# Editing a nanobody against a Lutibacter DUF4369 protein

The starting design was a 118-residue nanobody that sat with CDR2 and CDR3 against a helix and neighbouring loops of its target, a DUF4369 domain-containing protein from Lutibacter.

Target sequence: MKTFLNLIIVLFSLSTSCESQEVNQKIHINYKAQTRGFLYKISLNNNVLEIDNNGTLKSKILNSQQFSEIEKLVFNINFDEIKNNISIDDLAVDKAIEGVFEVKINSKTHLLNLNHNNLPVKIEELFSQLERYLE

Starting nanobody: QVQLVEYGGGSVQAGGYLRLSCVASGSIKKLVTMGWYRQAPGKERELVASISRFAGINYADSVKGRFTISRDNAKNTVYLQMNSLKPEDTAVYYCAAREAGKKPVQYWGQGTQVTVSS

Here is the predicted structure of the unmutated complex.
Amino acid sequence: MKTFLNLIIVLFSLSTSCESQEVNQKIHINYKAQTRGFLYKISLNNNVLEIDNNGTLKSKILNSQQFSEIEKLVFNINFDEIKNNISIDDLAVDKAIEGVFEVKINSKTHLLNLNHNNLPVKIEELFSQLERYLE
Amino acid sequence: QVQLVEYGGGSVQAGGYLRLSCVASGSIKKLVTMGWYRQAPGKERELVASISRFAGINYADSVKGRFTISRDNAKNTVYLQMNSLKPEDTAVYYCAAREAGKKPVQYWGQGTQVTVSS
């Protein structure tokens, strides 16, 4: 009787573990590049995508396929590598427009200061895909 | 496959102006940056101006204040307005396009000649 009850508890625990592995991740993206006479903003919050291009605002609610595509792009970003590559010289380049990039993955936050006119490759790819959803 | 076709080259006197256009066709949804390069005889090809779909614009120092790049997304066309032209601007001008996530230019037009006489 004890052994049978223990078997049932173990099986129930395994079922619960499998279900928890399917929990979708929460991703929030905020980007803003601004200077005199220029504004470019991206916001992704709870599948609501908004892009503001100098006062022209476009928005869309992403479906699950589109959100999954964005998850893959975000997970391919190596934030430490980007930070090391841009920390010294990119923001000192003449004509740089500083962009502040924030992404939250569940409870973890990544912040980067970027040159809007010379975006890192993986971030350029992400922004390009977000723009294509609004076309 | 992407095809780029340049229009608007020609000959003008110093101080004159020209307007180039580049029409993109084919699998253009991957493109993120379009622009203009130029190559004078015996010189390396150099960036003149570029424009991204995120409204980011770059100019070579030698053309700032004289040239203006713009984009018409509905027509998949990029323009280069060239004002106050100098003999030093004489070159073949190439339209160029780059895909998101890839840094070297992947697509080139055949080029259009710009000649500026003194």

Residues are numbered sequentially along each chain, not by an antibody scheme. The binder's Phe54 lay among target Tyr40, Leu119 and the helix face from Glu124 to Glu131, while binder Ile57 and Asn58 hydrogen-bonded to target Asn117. Binder Arg53 and Arg98 formed salt bridges with target Glu135 and Glu124, respectively.

All structures and binding effects here were model predictions, and experiments might show otherwise. Each variant was made from, and compared with, the best design so far, called the baseline.

## A55Q

The first edit put glutamine in place of CDR2 Ala55, which rested against target Phe38. Computed binding went up, and the variant became the baseline. Gln55 met the same ring; its longer side chain may have covered it differently, but the contacts did not explain the gain.

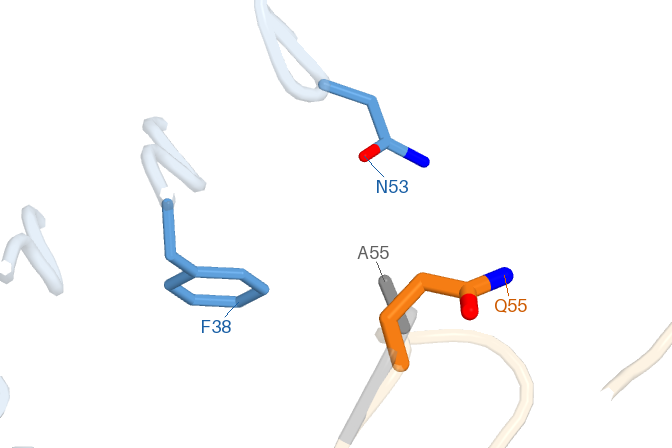
A55Q near target Phe38 and Asn53, with the old side chain gray, the new one orange and target residues blue. In every panel, a dashed line is a polar contact in that particular model; the discussion ignores those that don't recur across predictions.

## I57P

Binder Ile57, whose backbone hydrogen-bonded to target Asn117, became proline. The variant was less likely to bind, by the model, and was dropped. Pro57 made no lasting contact, and the nanobody shifted, gaining contacts with target Asp90 and Leu91 while losing packing on Glu124 and Phe38. Proline restricts the backbone and lacks an amide hydrogen, so it may have reshaped CDR2.

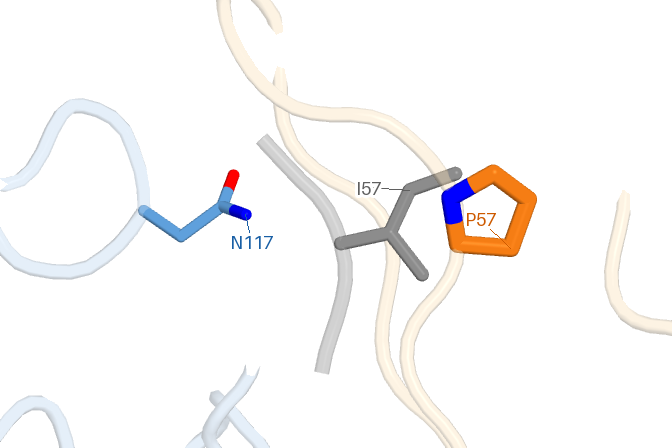
I57P beside target Asn117.

## F54V and K103Y

Valine replaced binder Phe54, which lay between target Tyr40 and the helix, and tyrosine replaced CDR3 Lys103, which leaned on target Val121. Computed binding fell sharply, and neither edit was kept. The model could not place the nanobody reliably. Losing either a large ring or a positive charge near acidic residues could have been responsible.

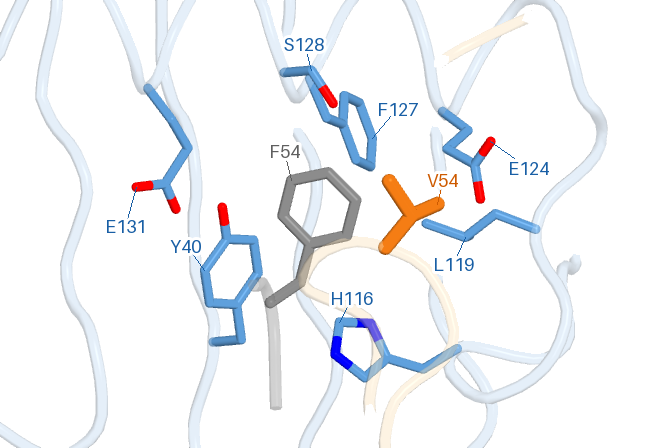
F54V laid onto the earlier pose, among target residues including Tyr40, Leu119 and Phe127.

## V32K and A100R

This variant added positive charges at CDR1 Val32, which packed against target Glu124, and CDR3 Ala100, which grazed target Glu124, Glu125 and Ser128. It was far inferior by the score and was discarded. No dependable binding arrangement emerged. The long side chains may have crowded the helix despite its complementary charge, although their effects could not be separated.

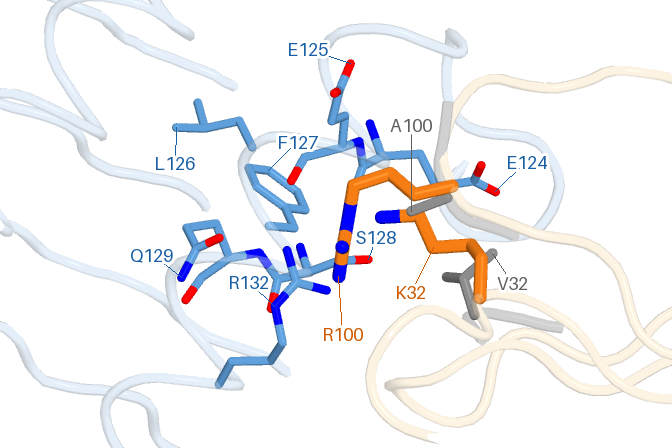
V32K and A100R laid onto the earlier pose, near target Glu124, Glu125, Ser128 and Arg132.

## K102V

Lys102 in CDR3, only lightly in touch with target Val121, was changed to valine. Computed binding stayed about level, so the baseline stood. Val102 found no stable partner, though binder Lys64 and Ala100 gained packing on target Lys95 and Glu125. The lysine at position 102 apparently contributed little.

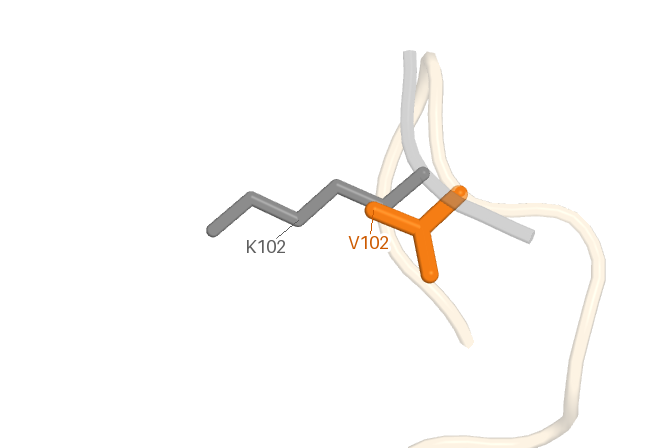
K102V, with no target residue close enough to be drawn.

## I57Y and K102T

Binder Ile57, with its backbone bond to target Asn117, became tyrosine, and binder Lys102, at the fringe of target Val121, became threonine. The result was expected to be a stronger binder, and both edits were carried forward. Tyr57 kept the bond and reached target Ile97, while Thr102 remained peripheral. Elsewhere, binder Ala100 settled against target Glu125, and binder Lys29 lost a backbone hydrogen bond to target Arg132. The aromatic packing may have helped, but neither edit was tested alone.

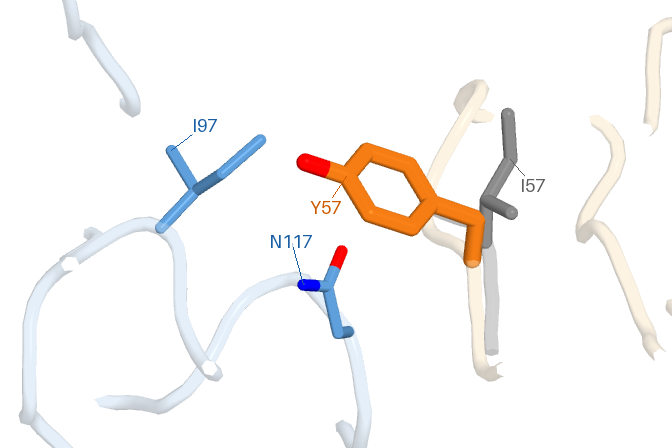
I57Y with target Ile97 and Asn117.

## A100N

Asparagine replaced CDR3 Ala100, which now packed against target Glu125. By the model, the variant was about as likely to bind, and it was not adopted. Asn100 only brushed target Val121 and Glu124. Changes elsewhere may have cancelled out: hydrogen bonds to target Arg132 and Glu124 appeared, for example, while one to Asn117 disappeared.

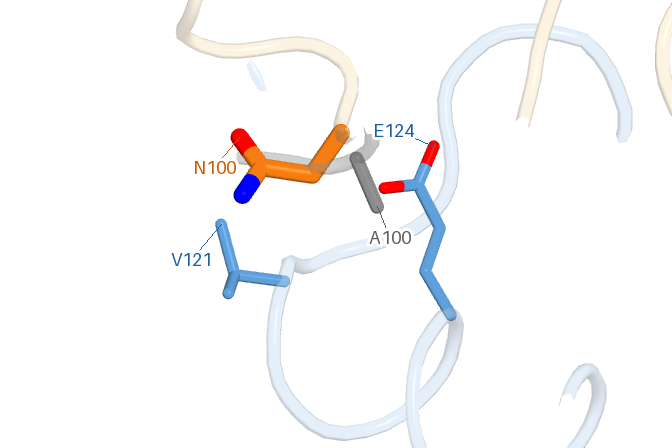
A100N near target Val121 and Glu124, with the old binder laid onto the new pose.

## G101Y

Gly101 in CDR3 skimmed target Val121, Glu124 and Glu125 before it was changed to tyrosine. Computed binding went down steeply, and glycine was retained. Tyr101 hydrogen-bonded to the backbone of target His116 and packed against Asn117, Asn118, Leu119 and Glu124. However, binder Arg98 lost its salt bridge to target Glu124, and binder Asn58 and Ala100 also lost contacts. The ring probably made room for itself by displacing more useful interactions.

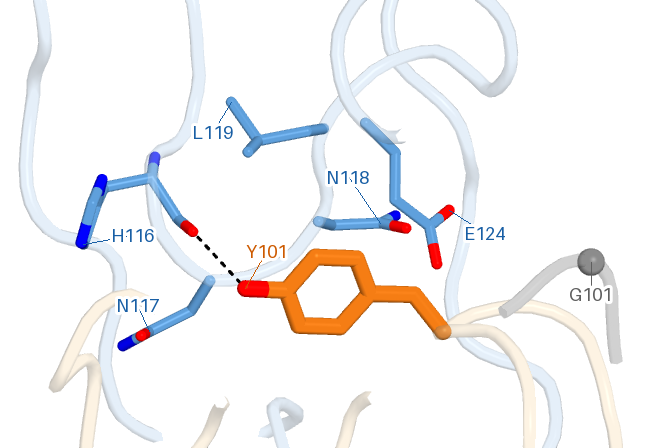
G101Y with target His116 to Leu119 and Glu124, the old binder laid onto the new pose.

## T33K and Y57R

Lysine replaced CDR1 Thr33, which scarcely reached target Glu124, and arginine replaced binder Tyr57, which contacted target Ile97 and Asn117. The pair was superior by the score and became the baseline. Lys33 formed a salt bridge with target Asp89, lay along Leu91 and hydrogen-bonded to the Asn117 backbone. Arg57 had no persistent contact, binder Asn58 lost its bond to target Asn117, and binder Gln55 gained packing on target Asn53. Lysine's charged tip and nonpolar stem plausibly suited this mixed loop, although the gain belonged to the pair.

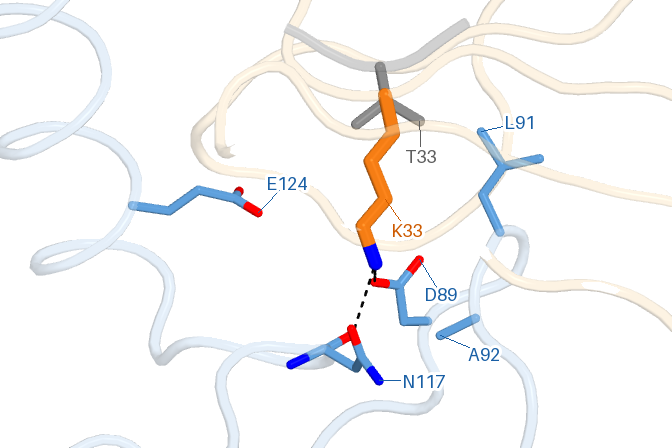
T33K among target Asp89, Leu91, Ala92, Asn117 and Glu124.

## G56Y and T102P

Binder Gly56, in slight contact with target Phe38, His116 and Asn117, became tyrosine, while binder Thr102, just reaching target Val121 and Glu124, became proline. The variant was expected to be a much weaker binder and was set aside. Its position on the target was uncertain. Bulk in CDR2 or stiffness in CDR3 could each have spoiled the fit.

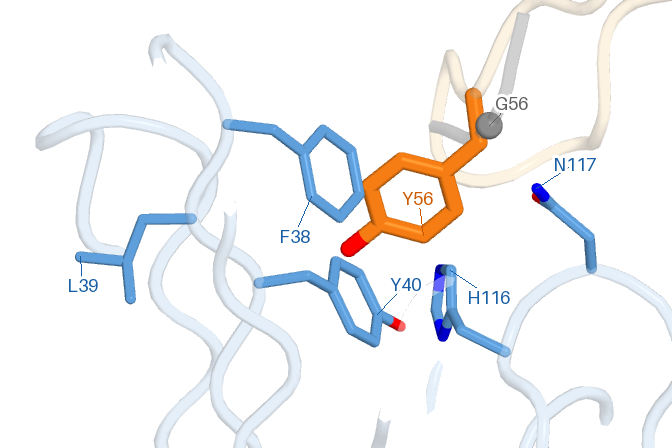
G56Y laid onto the earlier pose, near target Phe38, Tyr40, His116 and Asn117.

## G101A

This edit added a methyl group to binder Gly101, which lightly touched target Val121, Glu124 and Glu125. Computed binding declined, leaving the baseline unchanged. Ala101 still grazed target Val121 and Glu125, so the contacts offered little explanation. Together with G101Y, the result suggested that the loop needed glycine's small size or backbone freedom.

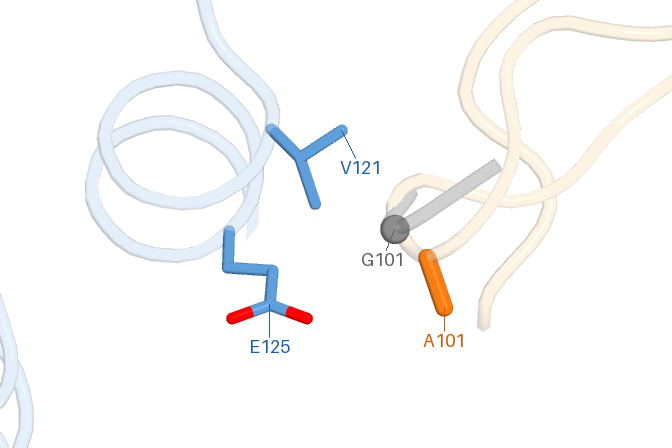
G101A beside target Val121 and Glu125.

## K33W

Tryptophan was substituted for binder Lys33, which engaged target Asp89, Leu91 and Asn117. The model made this variant less likely to bind, and lysine stayed. Trp33 held none of those contacts, and framework Tyr37 and Leu47 lost interactions with target Asp90 and Leu91. New hydrogen bonds elsewhere, to target Asn117 and Val93, apparently could not compensate for a rigid, neutral ring beside the acidic loop.

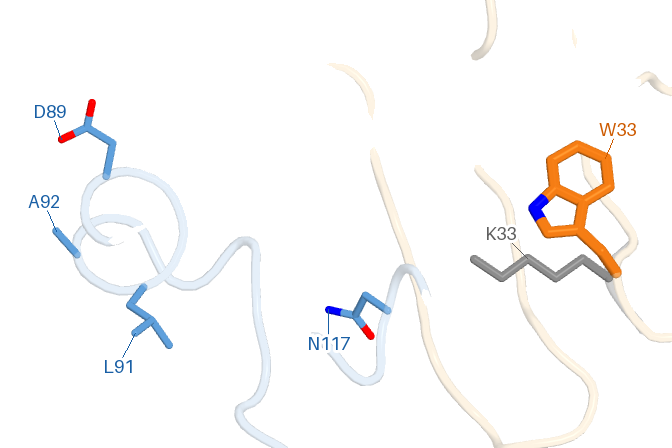
K33W with target Asp89, Leu91, Ala92 and Asn117.

## V32M

Binder Val32, resting on target Glu124, was lengthened to methionine. The variant was inferior by the score and was not kept. Met32 packed on the same residue, while binder Lys29 lost its backbone bond to target Arg132, which the baseline had regained. A compact side chain may have seated CDR1 better, consistent with the earlier variant containing V32K.

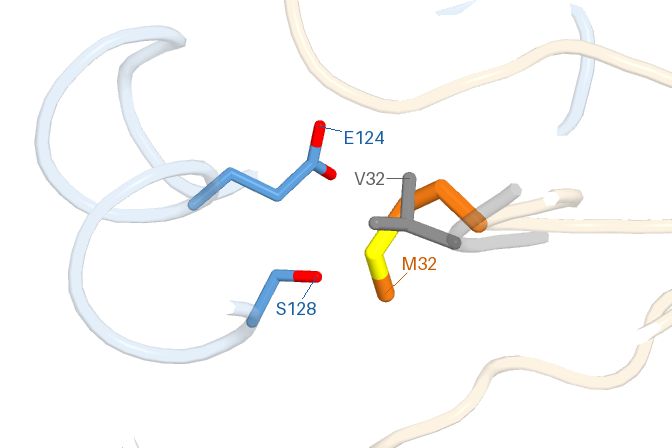
V32M next to target Glu124 and Ser128.

## F54V

Valine was now tried alone at binder Phe54, whose ring touched target Tyr40, Leu119, Glu124, Phe127, Ser128 and Glu131. Computed binding went down, so phenylalanine remained. Val54 kept the backbone bond to target His116 and packed against Tyr40, His116 and Phe127, but no longer reached Leu119 or the rest of the helix. It probably underfilled the site. The loss was milder than with K103Y included, hinting that binder Lys103 mattered too, though the baselines differed.

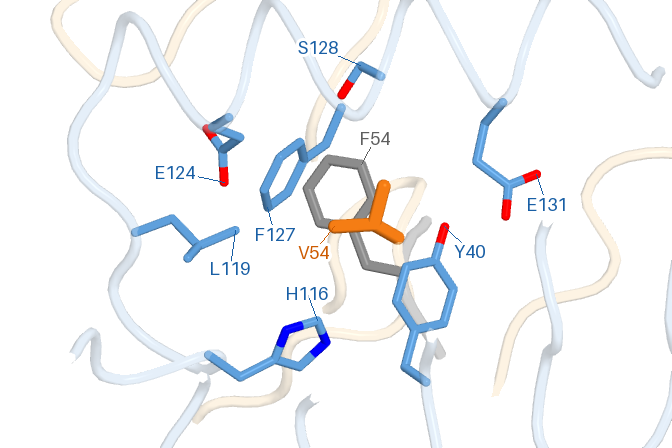
F54V among target residues including Tyr40, His116, Leu119 and Phe127.

## P104Y

Pro104 in CDR3, in marginal contact with target Asp90, became tyrosine. The variant was expected to bind about as well as the baseline, which was retained. Tyr104 likewise only brushed that aspartate, suggesting that the ring found no useful surface.

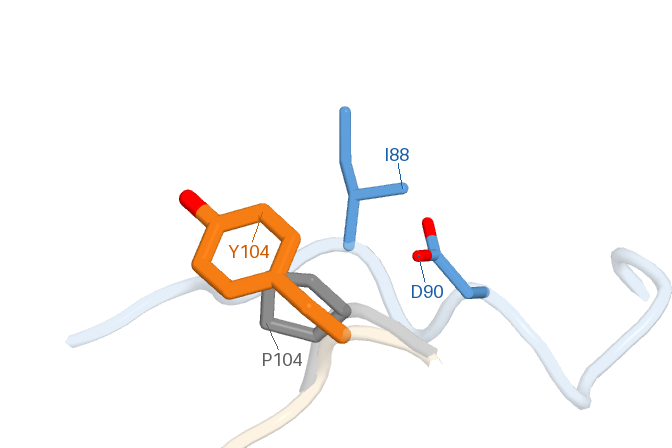
P104Y near target Ile88 and Asp90.

## R98Y

Tyrosine replaced CDR3 Arg98, which by now formed salt bridges with target Asp89 and Glu124 and lay against Leu91. By the model, binding became far less likely, and the edit was rejected. No trustworthy complex was predicted. A neutral ring presumably could not replace a charge that linked the target's acidic loop and helix.

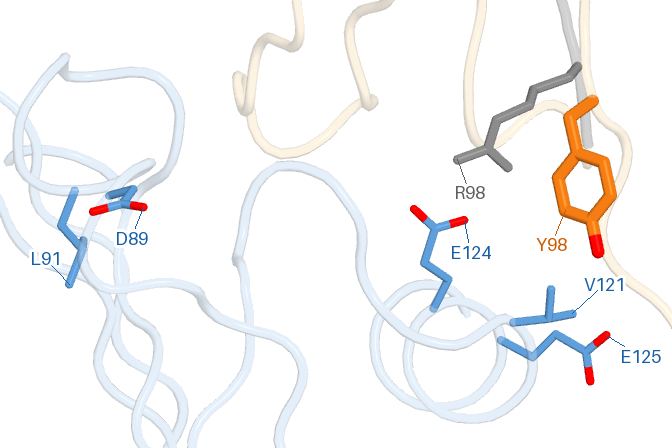
R98Y laid onto the earlier pose, with target Asp89, Leu91, Val121, Glu124 and Glu125.

## Q55G

Binder Gln55, then packed against target Asn53, was reduced to glycine. Computed binding rose, and the variant became the baseline. Gly55 only grazed target Phe38 and Asn53, and binder Lys29 lost its bond to target Arg132, so the contacts did not account for the gain. Glycine may have eased the turn beside binder Phe54. Small size alone was an unlikely reason, since glutamine had outperformed alanine.

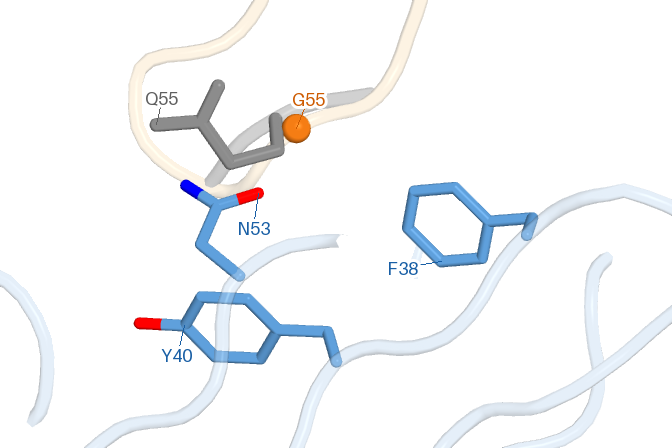
Q55G near target Phe38, Tyr40 and Asn53.

## P104T

Threonine took the place of binder Pro104, still at the edge of target Asp90. The two designs were comparable by the score, and proline stayed. Thr104 made the same faint contact. As with tyrosine, the side chain here seemed to matter little.

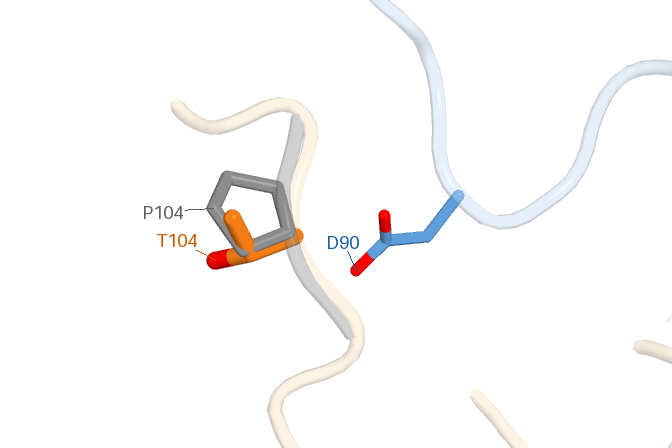
P104T beside target Asp90.

## The final design and what the target favored

The best design was the Q55G variant, which differed from the start by T33K, A55G, I57R and K102T. It was expected to be a far stronger binder than the starting nanobody, and its interface was predicted with confidence.

Final nanobody: QVQLVEYGGGSVQAGGYLRLSCVASGSIKKLVKMGWYRQAPGKERELVASISRFGGRNYADSVKGRFTISRDNAKNTVYLQMNSLKPEDTAVYYCAAREAGTKPVQYWGQGTQVTVSS

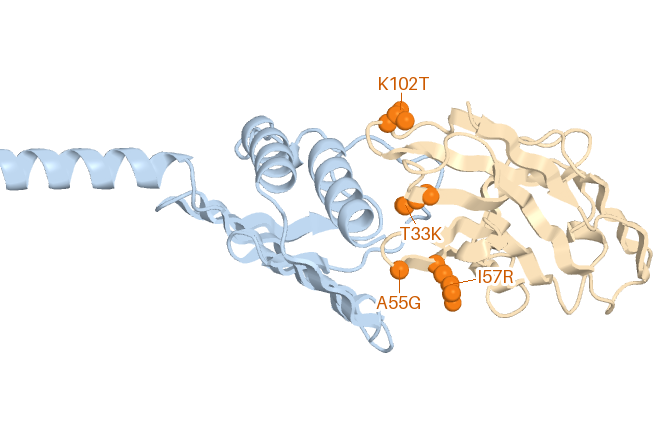
The final complex, with the target pale blue, the binder pale orange and side chains that differ from the start as orange spheres.

The predictions favored a large aromatic residue at binder position 54, between target Tyr40, Leu119 and the helix, together with long, positive side chains facing the target's acids. Binder Lys33 paired with target Asp89, while binder Arg98 and Lys103 each bridged target Asp89 and Glu124. Binder Tyr37, Leu47, Ser50 and Val105 surrounded target Leu91, although these positions were never edited.

Around this core, the model preferred a compact valine at binder position 32 and glycine at 55 and 101, and it tolerated asparagine at 100, valine at 102, and tyrosine or threonine at 104. The predictions argued against shrinking Phe54, replacing the charges at 33 or 98 with aromatic rings, putting proline at 57, or adding a side chain at 101, even one that made new contacts.